# Reworking a nanobody against hydrogenase maturation protease, variant by variant

The surface this nanobody covers on the target, a hydrogenase maturation protease from Bacilli, is mostly a greasy strand patch (target I28, I30, L37, M39) flanked by loops at V41–G48 and E83–L86. Charge sits at its edges: D32, E33 and E66 are acidic, R89 is basic. Many of the loops' backbone groups are also open to hydrogen bonding.

Every structure here is a model, and every shift in binding is a computer prediction that nobody has checked at the bench.

Target sequence: MKCQITETGYLQIPSEIAQRYFATGAVIAILDEHDLLIMPVNYVGAGGLILKYRNAKGDRSVLVSELLPDDVDYGPRTVEWDENALALRIPLYVK

Starting nanobody: EVQLVESGGGLVQAGGSLRLSCVASGIDISNNLLAWYRQPPGNERDWVATIYRSFPQYADSVKGRFTVSRDNAKNTLYLQMNSLEPEDTATYYCWDRRNDIWGQGTLVTVSS

In silico complex, binder last:
Amino acid sequence: MKCQITETGYLQIPSEIAQRYFATGAVIAILDEHDLLIMPVNYVGAGGLILKYRNAKGDRSVLVSELLPDDVDYGPRTVEWDENALALRIPLYVK
Amino acid sequence: EVQLVESGGGLVQAGGSLRLSCVASGIDISNNLLAWYRQPPGNERDWVATIYRSFPQYADSVKGRFTVSRDNAKNTLYLQMNSLEPEDTATYYCWDRRNDIWGQGTLVTVSS
């Protein structure tokens, strides 16, 4: 599975990932060492984020720039669903 | 069965401190995302703090005053509340994301 980190600090989540894991669109975003975790939740209070639609196809995005270390490059990421965290895991430092 | 039980609430004067505890039974919360929420009288439940492993996050209204922590050996989540203000008056709830369960709440009243 692949996601994108844009040069403006957005995480772009393709529709197939968003439909499978993020039906509510409410998430908690957290750093776990060198990985960004996006955790779906059933509802969001003041501390959660809402995935925004990018297009009618159902691609989603969320601003994560405040969570990203300054030395993280933008571009594609190979992501996985982490069953222990119940979260999409995005490695920030590729290779 | 599975339950979360909060304690440590009470009446405190402004500027004071309290430490809340949330003890989990029937589940191991060591790897779970845990959070504190609060419900002020006559209002909706507001997020206070979240912790995943050792990585905390805080609402802006409590940053620098509140500290969330966990003790995995005791299966317990803590909230250390310092420099309390009357606006912190609320029933405080702990939440375990993995199981989507809440505690019963513990009342904190901050008098001026």

Residues are numbered sequentially along each chain, not by an antibody scheme. In the starting model, binder L33 (CDR1) packed on I28 and M39, while Y52 and R53 (CDR2) covered D32 and its neighbors, with a salt bridge from R53 to D32. In CDR3, R97 and R98 hydrogen-bonded to the backbone of the 83–86 loop, and R97 also reached P40.

## R97Y + D100Q

With R97Y + D100Q, the association of this binder with the target was predicted to improve by a large margin, so both substitutions entered the working design. R97 had packed on M39 and L86; Y97 kept those contacts and added P40 and V41, with one backbone hydrogen bond, to L86, instead of three. D100 had hardly met N42, whereas Q100 hydrogen-bonded to the backbone of P40 and N42 and packed on V41. An aromatic ring probably suits this greasy patch, but the pair was tested together.

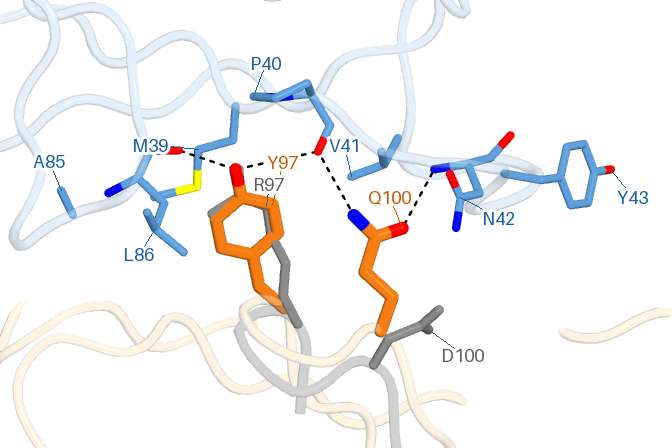
R97Y and D100Q near target M39, P40, V41, N42, Y43, A85 and L86, with old side chains gray, new ones orange and target residues blue. These views use one predicted model apiece and draw its polar contacts as dashes; only those that persist from model to model count as bonds in the text.

## Y97R

Should Y97R be made, recognition of the target was predicted to deteriorate badly, so Y97 stayed. This put back the starting arginine with Q100 still in place. R97 regained its backbone hydrogen bonds to P40 and A85 but lost the packing on P40 and V41, and Q100 let go of V41 and the P40 backbone. More hydrogen bonds did not mean a better prediction; the likely reason is that a charged chain suits this patch less than an aromatic one.

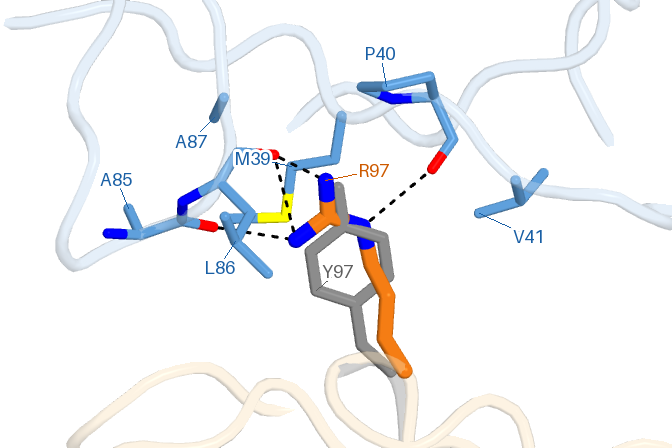
Y97R near target M39, P40, V41, A85, L86 and A87.

## Y97L

Note on Y97L: predicted binding went down, and by a lot, so the working design was unchanged. Y97 had packed on M39, P40, V41 and L86 and hydrogen-bonded to the L86 backbone. With L97, the model could not settle on a trustworthy placement, so there are no new contacts to read. Leucine is greasy enough, but it has neither a ring nor a polar group, which may be what was missed.

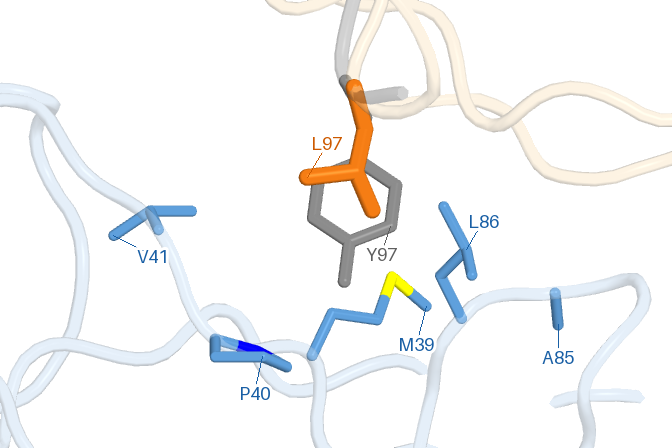
Y97L near target M39, P40, V41, A85 and L86.

## P56R

P56R is worth a look, because it was predicted to improve binding to the target, again by a large margin, and it was carried forward. Neither P56 nor R56 held a steady contact with the target. The visible change was next door, where F55 now packed on I30, L31 and L67 and gave up E33. A positive charge near the acidic D32 and E33 might help from a distance, but the contacts don't demonstrate it.

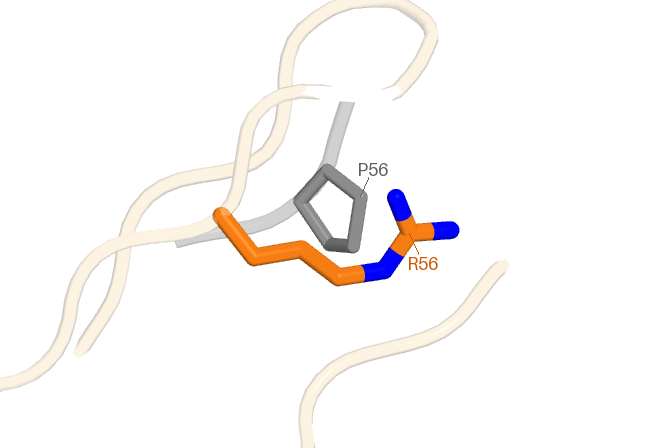
P56R, with no target residue close enough to be drawn.

## Y52F + R53I + R98P

The Y52F + R53I + R98P variant was predicted to bind far less strongly, and the working design stood. Y52 had packed on I30, D32, L37 and M39; R53 had salt bridges to D32 and E33; R98 had hydrogen-bonded to the N84 backbone and packed on L86. No reliable placement came back for the replacements. Isoleucine cannot pair with those acids and proline has no side-chain hydrogen bond to offer, though the three losses can't be weighed separately.

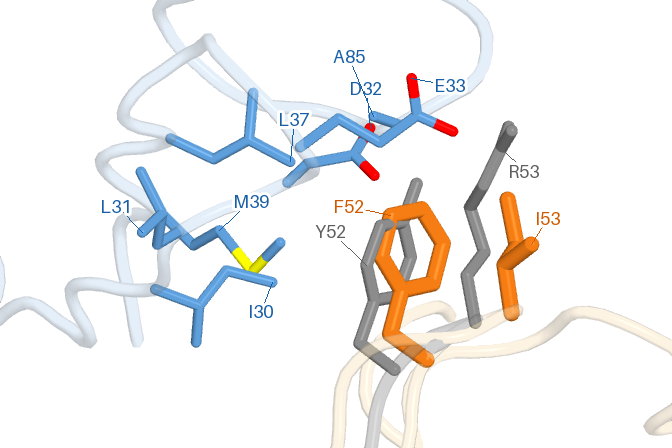
Y52F and R53I near target I30, L31, D32, E33, L37, M39 and A85.

## L33M + Y52L

With L33M + Y52L, the association was predicted to deteriorate sharply, so neither substitution was kept. M33 held I28 and M39 but lost I30. L52 held I30 and D32 but lost L37 and M39. Around them, R53 dropped its salt bridge to E33 and sat close to the like-charged R89, and W47 came off G47. Swapping the tyrosine ring for a smaller side chain may have uncovered part of the strand patch, but the two changes are not separated.

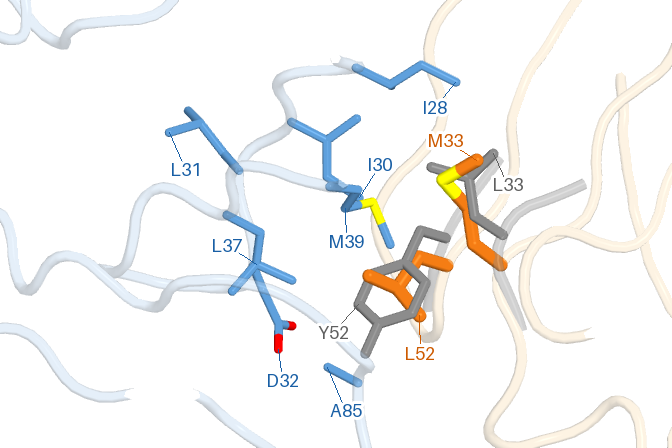
L33M and Y52L near target I28, I30, L31, D32, L37, M39 and A85.

## L33I

Should L33I be made in this version of the working design, recognition was predicted to deteriorate greatly; L33 stayed. I33 still packed on I30 and M39 but lost I28, and Y52 lost M39. The two side chains have the same atoms, so the branching of isoleucine, rather than its greasiness, is the likely problem in this pose.

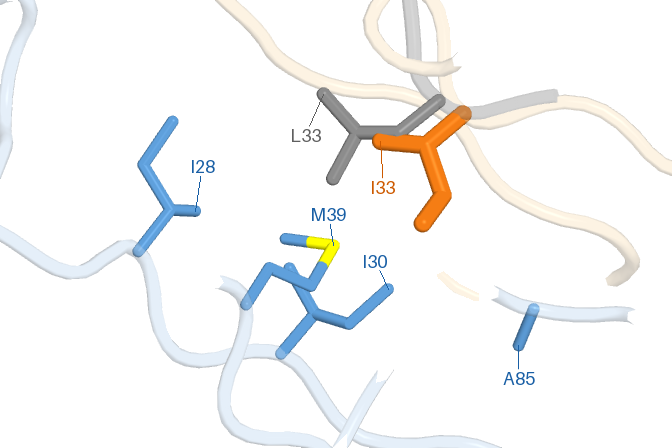
L33I near target I28, I30, M39 and A85.

## R53Y + F55L + Y97F

Note on R53Y + F55L + Y97F: predicted binding went down heavily, and the working design was unchanged. R53 had bridged D32 and E33, while Y53 touched nothing steadily. L55 kept I30 but lost L31 and L67. F97 kept M39, V41 and L86 but lost P40 and the hydrogen bond to the L86 backbone. W102 gained packing on Y43. The lost salt bridges are a plausible cause, but not an isolated one.

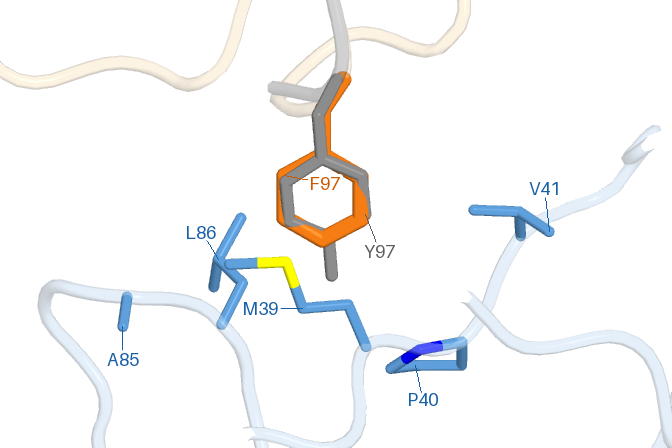
Y97F near target M39, P40, V41, A85 and L86.

## L33I + F55G + Q100D

L33I + F55G + Q100D is worth a look, because it was predicted to improve binding to the target, plainly though not hugely, and all three were carried forward. The binder shifted on the surface. I33 now packed on M39 and A85, G55 only grazed I30 and L31, and D100, the starting residue restored, had little more than a brush with N42. Framework residues moved in: Y37 hydrogen-bonded to the Y43 backbone, R45 packed on Y43 and D46 on G45. L33I alone had been predicted to fail, so its value appears to depend on its partners or the new pose.

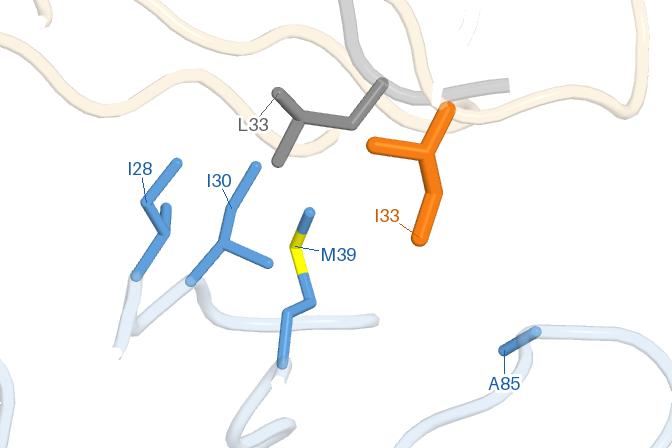
L33I near target I28, I30, M39 and A85.

## Y97I + R98N

The Y97I + R98N variant was predicted to bind far less strongly, so it was dropped. Y97 had packed on M39 and L86 and hydrogen-bonded to the P40 and L86 backbone; R98 had hydrogen-bonded to the backbone of E83 and N84. The model gave no dependable placement for either replacement. Isoleucine lacks tyrosine's polar group and asparagine is much shorter than arginine, which may explain the loss jointly.

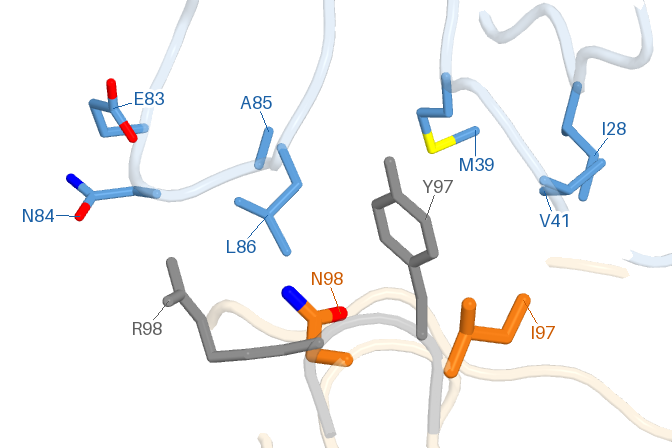
Y97I and R98N near target I28, M39, V41, E83, N84, A85 and L86.

## I33V + T50Y + D100S

With I33V + T50Y + D100S, the association was predicted to deteriorate severely, and the working design stayed put. V33 kept M39 but lost A85, Y50 kept I28 but lost I30, and S100 had no steady contact. Y97 gained V41, yet Y37 and D46 lost their hydrogen bonds to the backbone of Y43 and A46. The bulk of tyrosine at 50 may have disturbed the framework side, though the trio doesn't prove it.

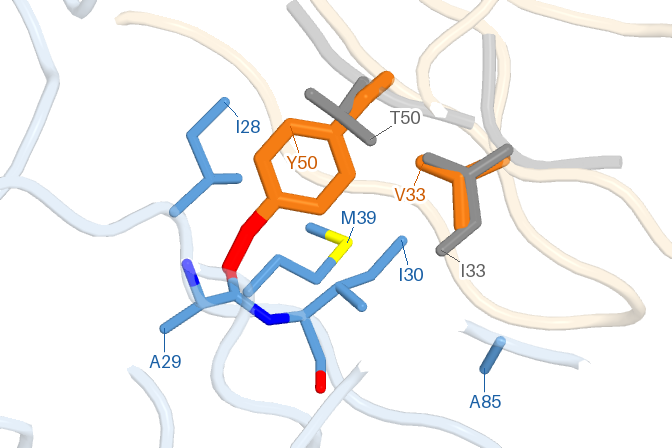
I33V and T50Y near target I28, A29, I30, M39 and A85.

## I33L + Y52F + G55Y

Should I33L + Y52F + G55Y be made, recognition was predicted to deteriorate by a large margin; none was kept. L33 swapped A85 for I30, F52 swapped A85 for I30, and Y55 packed on I30 and L31. The pose moved again, and Y37, R45 and D46 lost their listed contacts with Y43 and G45. The large side chain at 55 may not be compatible with the framework contacts, but three changes were made at once.

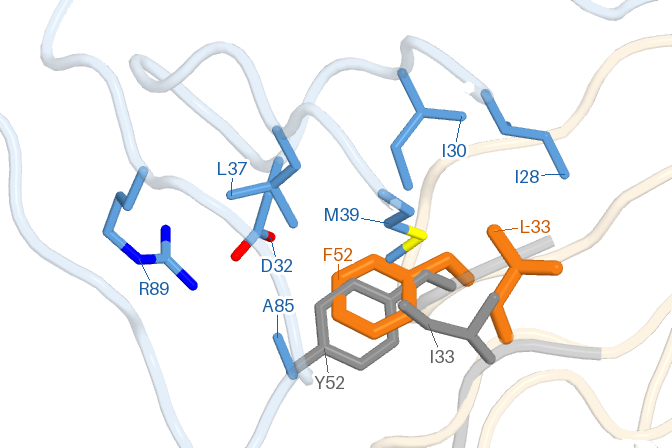
I33L and Y52F near target I28, I30, D32, L37, M39, A85 and R89.

## I51F + R56N + Y97Q

Note on I51F + R56N + Y97Q: predicted binding went down, again by a lot, so the working design held. I51 and R56 had only skimmed I30, and their replacements had no steady contact. Q97 still packed on M39 and L86 and hydrogen-bonded to the backbone of A85 and L86, but no longer P40. R53 lost its packing on D32, and R98 its packing on L86. Losing the ring at 97 and the charge at 56 may both matter.

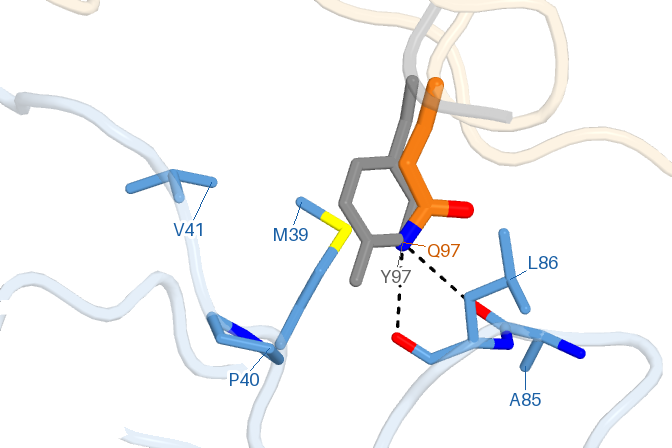
Y97Q near target M39, P40, V41, A85 and L86.

## I33M

I33M is worth a look, because it was not predicted to move binding noticeably; with no gain, I33 stayed. M33 kept M39 and lost A85. Both side chains are greasy and of moderate size, which probably explains the tie.

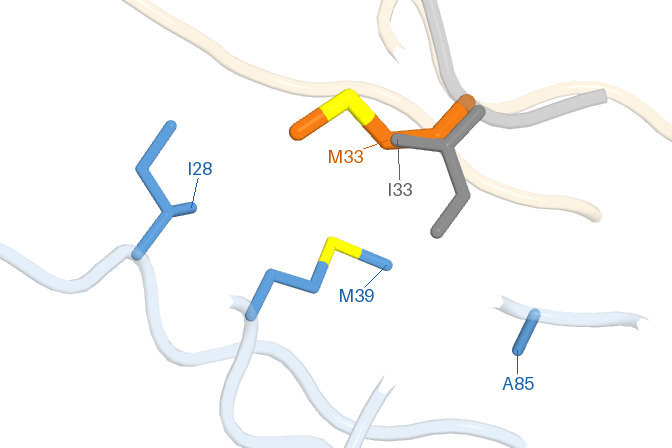
I33M near target I28, M39 and A85.

## Y52L + Q57S + Y97L

The Y52L + Q57S + Y97L variant was predicted to bind far less strongly, and it was set aside. Y52 had packed on D32, L37 and A85, Q57 on I30 and L67, and Y97 on M39 and L86. No replacement could be placed with confidence. Two aromatic rings disappeared together, a likely but unseparated cause.

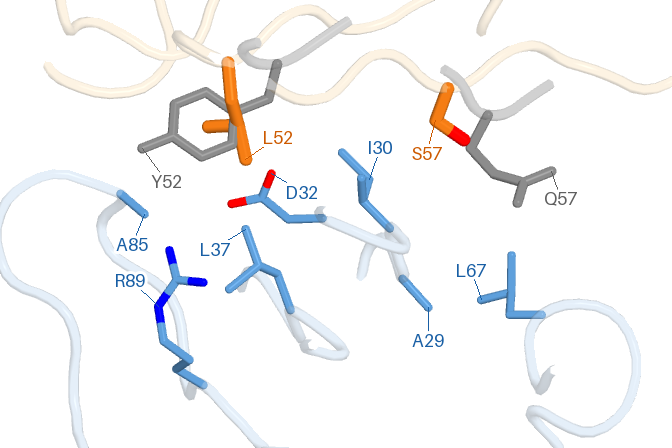
Y52L and Q57S near target A29, I30, D32, L37, L67, A85 and R89.

## G55S

With G55S, the association was predicted to deteriorate plainly, so G55 stayed. S55 actually gained packing on I30 and a hydrogen bond to the L31 backbone. Its neighbors paid: Y52 lost A85, and R53 lost its packing on D32 and its salt bridge to E33. Even a small side chain here may cost more than it brings.

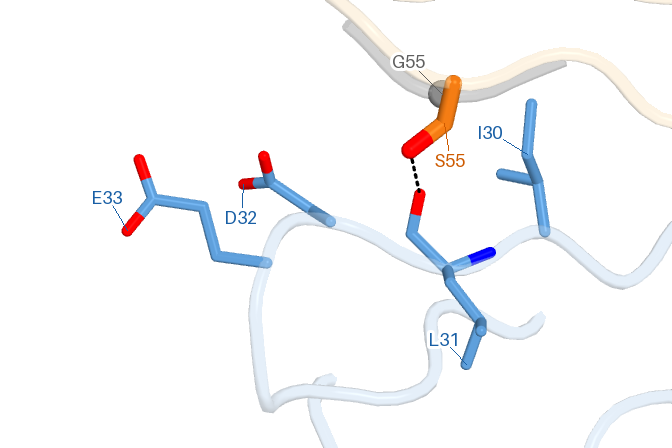
G55S near target I30, L31, D32 and E33.

## Q57V

Should Q57V be made, recognition was predicted to continue essentially unaltered, and Q57 was retained. V57 packed on the same I30 and L67, though Y52 lost A85. The polar group of Q57 made no listed hydrogen bond, so its loss plausibly cost little.

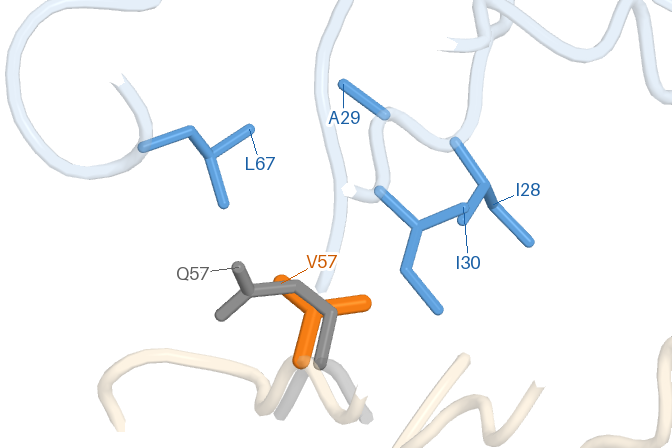
Q57V near target I28, A29, I30 and L67.

## Where the working design ended up

The overall best is the design formed at L33I + F55G + Q100D. It differs from the start by L33I, F55G, P56R and R97Y, and is predicted to bind far better.

Final nanobody: EVQLVESGGGLVQAGGSLRLSCVASGIDISNNILAWYRQPPGNERDWVATIYRSGRQYADSVKGRFTVSRDNAKNTLYLQMNSLEPEDTATYYCWDYRNDIWGQGTLVTVSS

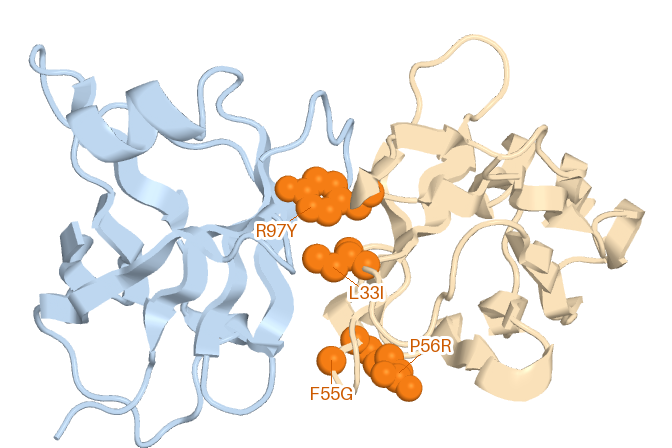
The whole final complex, target pale blue and binder pale orange, with side chains that differ from the start as orange spheres.

## What this target wants from a binder

The predictions favor tyrosine at binder position 97, facing M39 and L86 with hydrogen bonds to the P40 and L86 backbone. Arginine and leucine each lost there on their own; phenylalanine, isoleucine and glutamine lost only in company.

At 33, they favor a medium-sized greasy side chain against M39, but the choice depends on the pose: leucine beat isoleucine earlier, while isoleucine and methionine tied later. At 55, glycine beat serine in the final pose, so avoid filling that spot. Arginine at 56 beat proline, for reasons the contacts leave open.

Keep Y52 over D32, L37 and A85, R53 paired with D32 and E33, and R98 on the E83 and N84 backbone. Every variant that replaced one of these lost, but always alongside other changes, so that advice is more tentative. Position 57 tolerates glutamine or valine against I30 and L67, and position 100 remains unresolved. On the framework side, Y37, R45, D46 and W47 line the Y43–G48 loop, and K63 pairs with E66; none of these was varied, so leaving them alone is the cautious choice.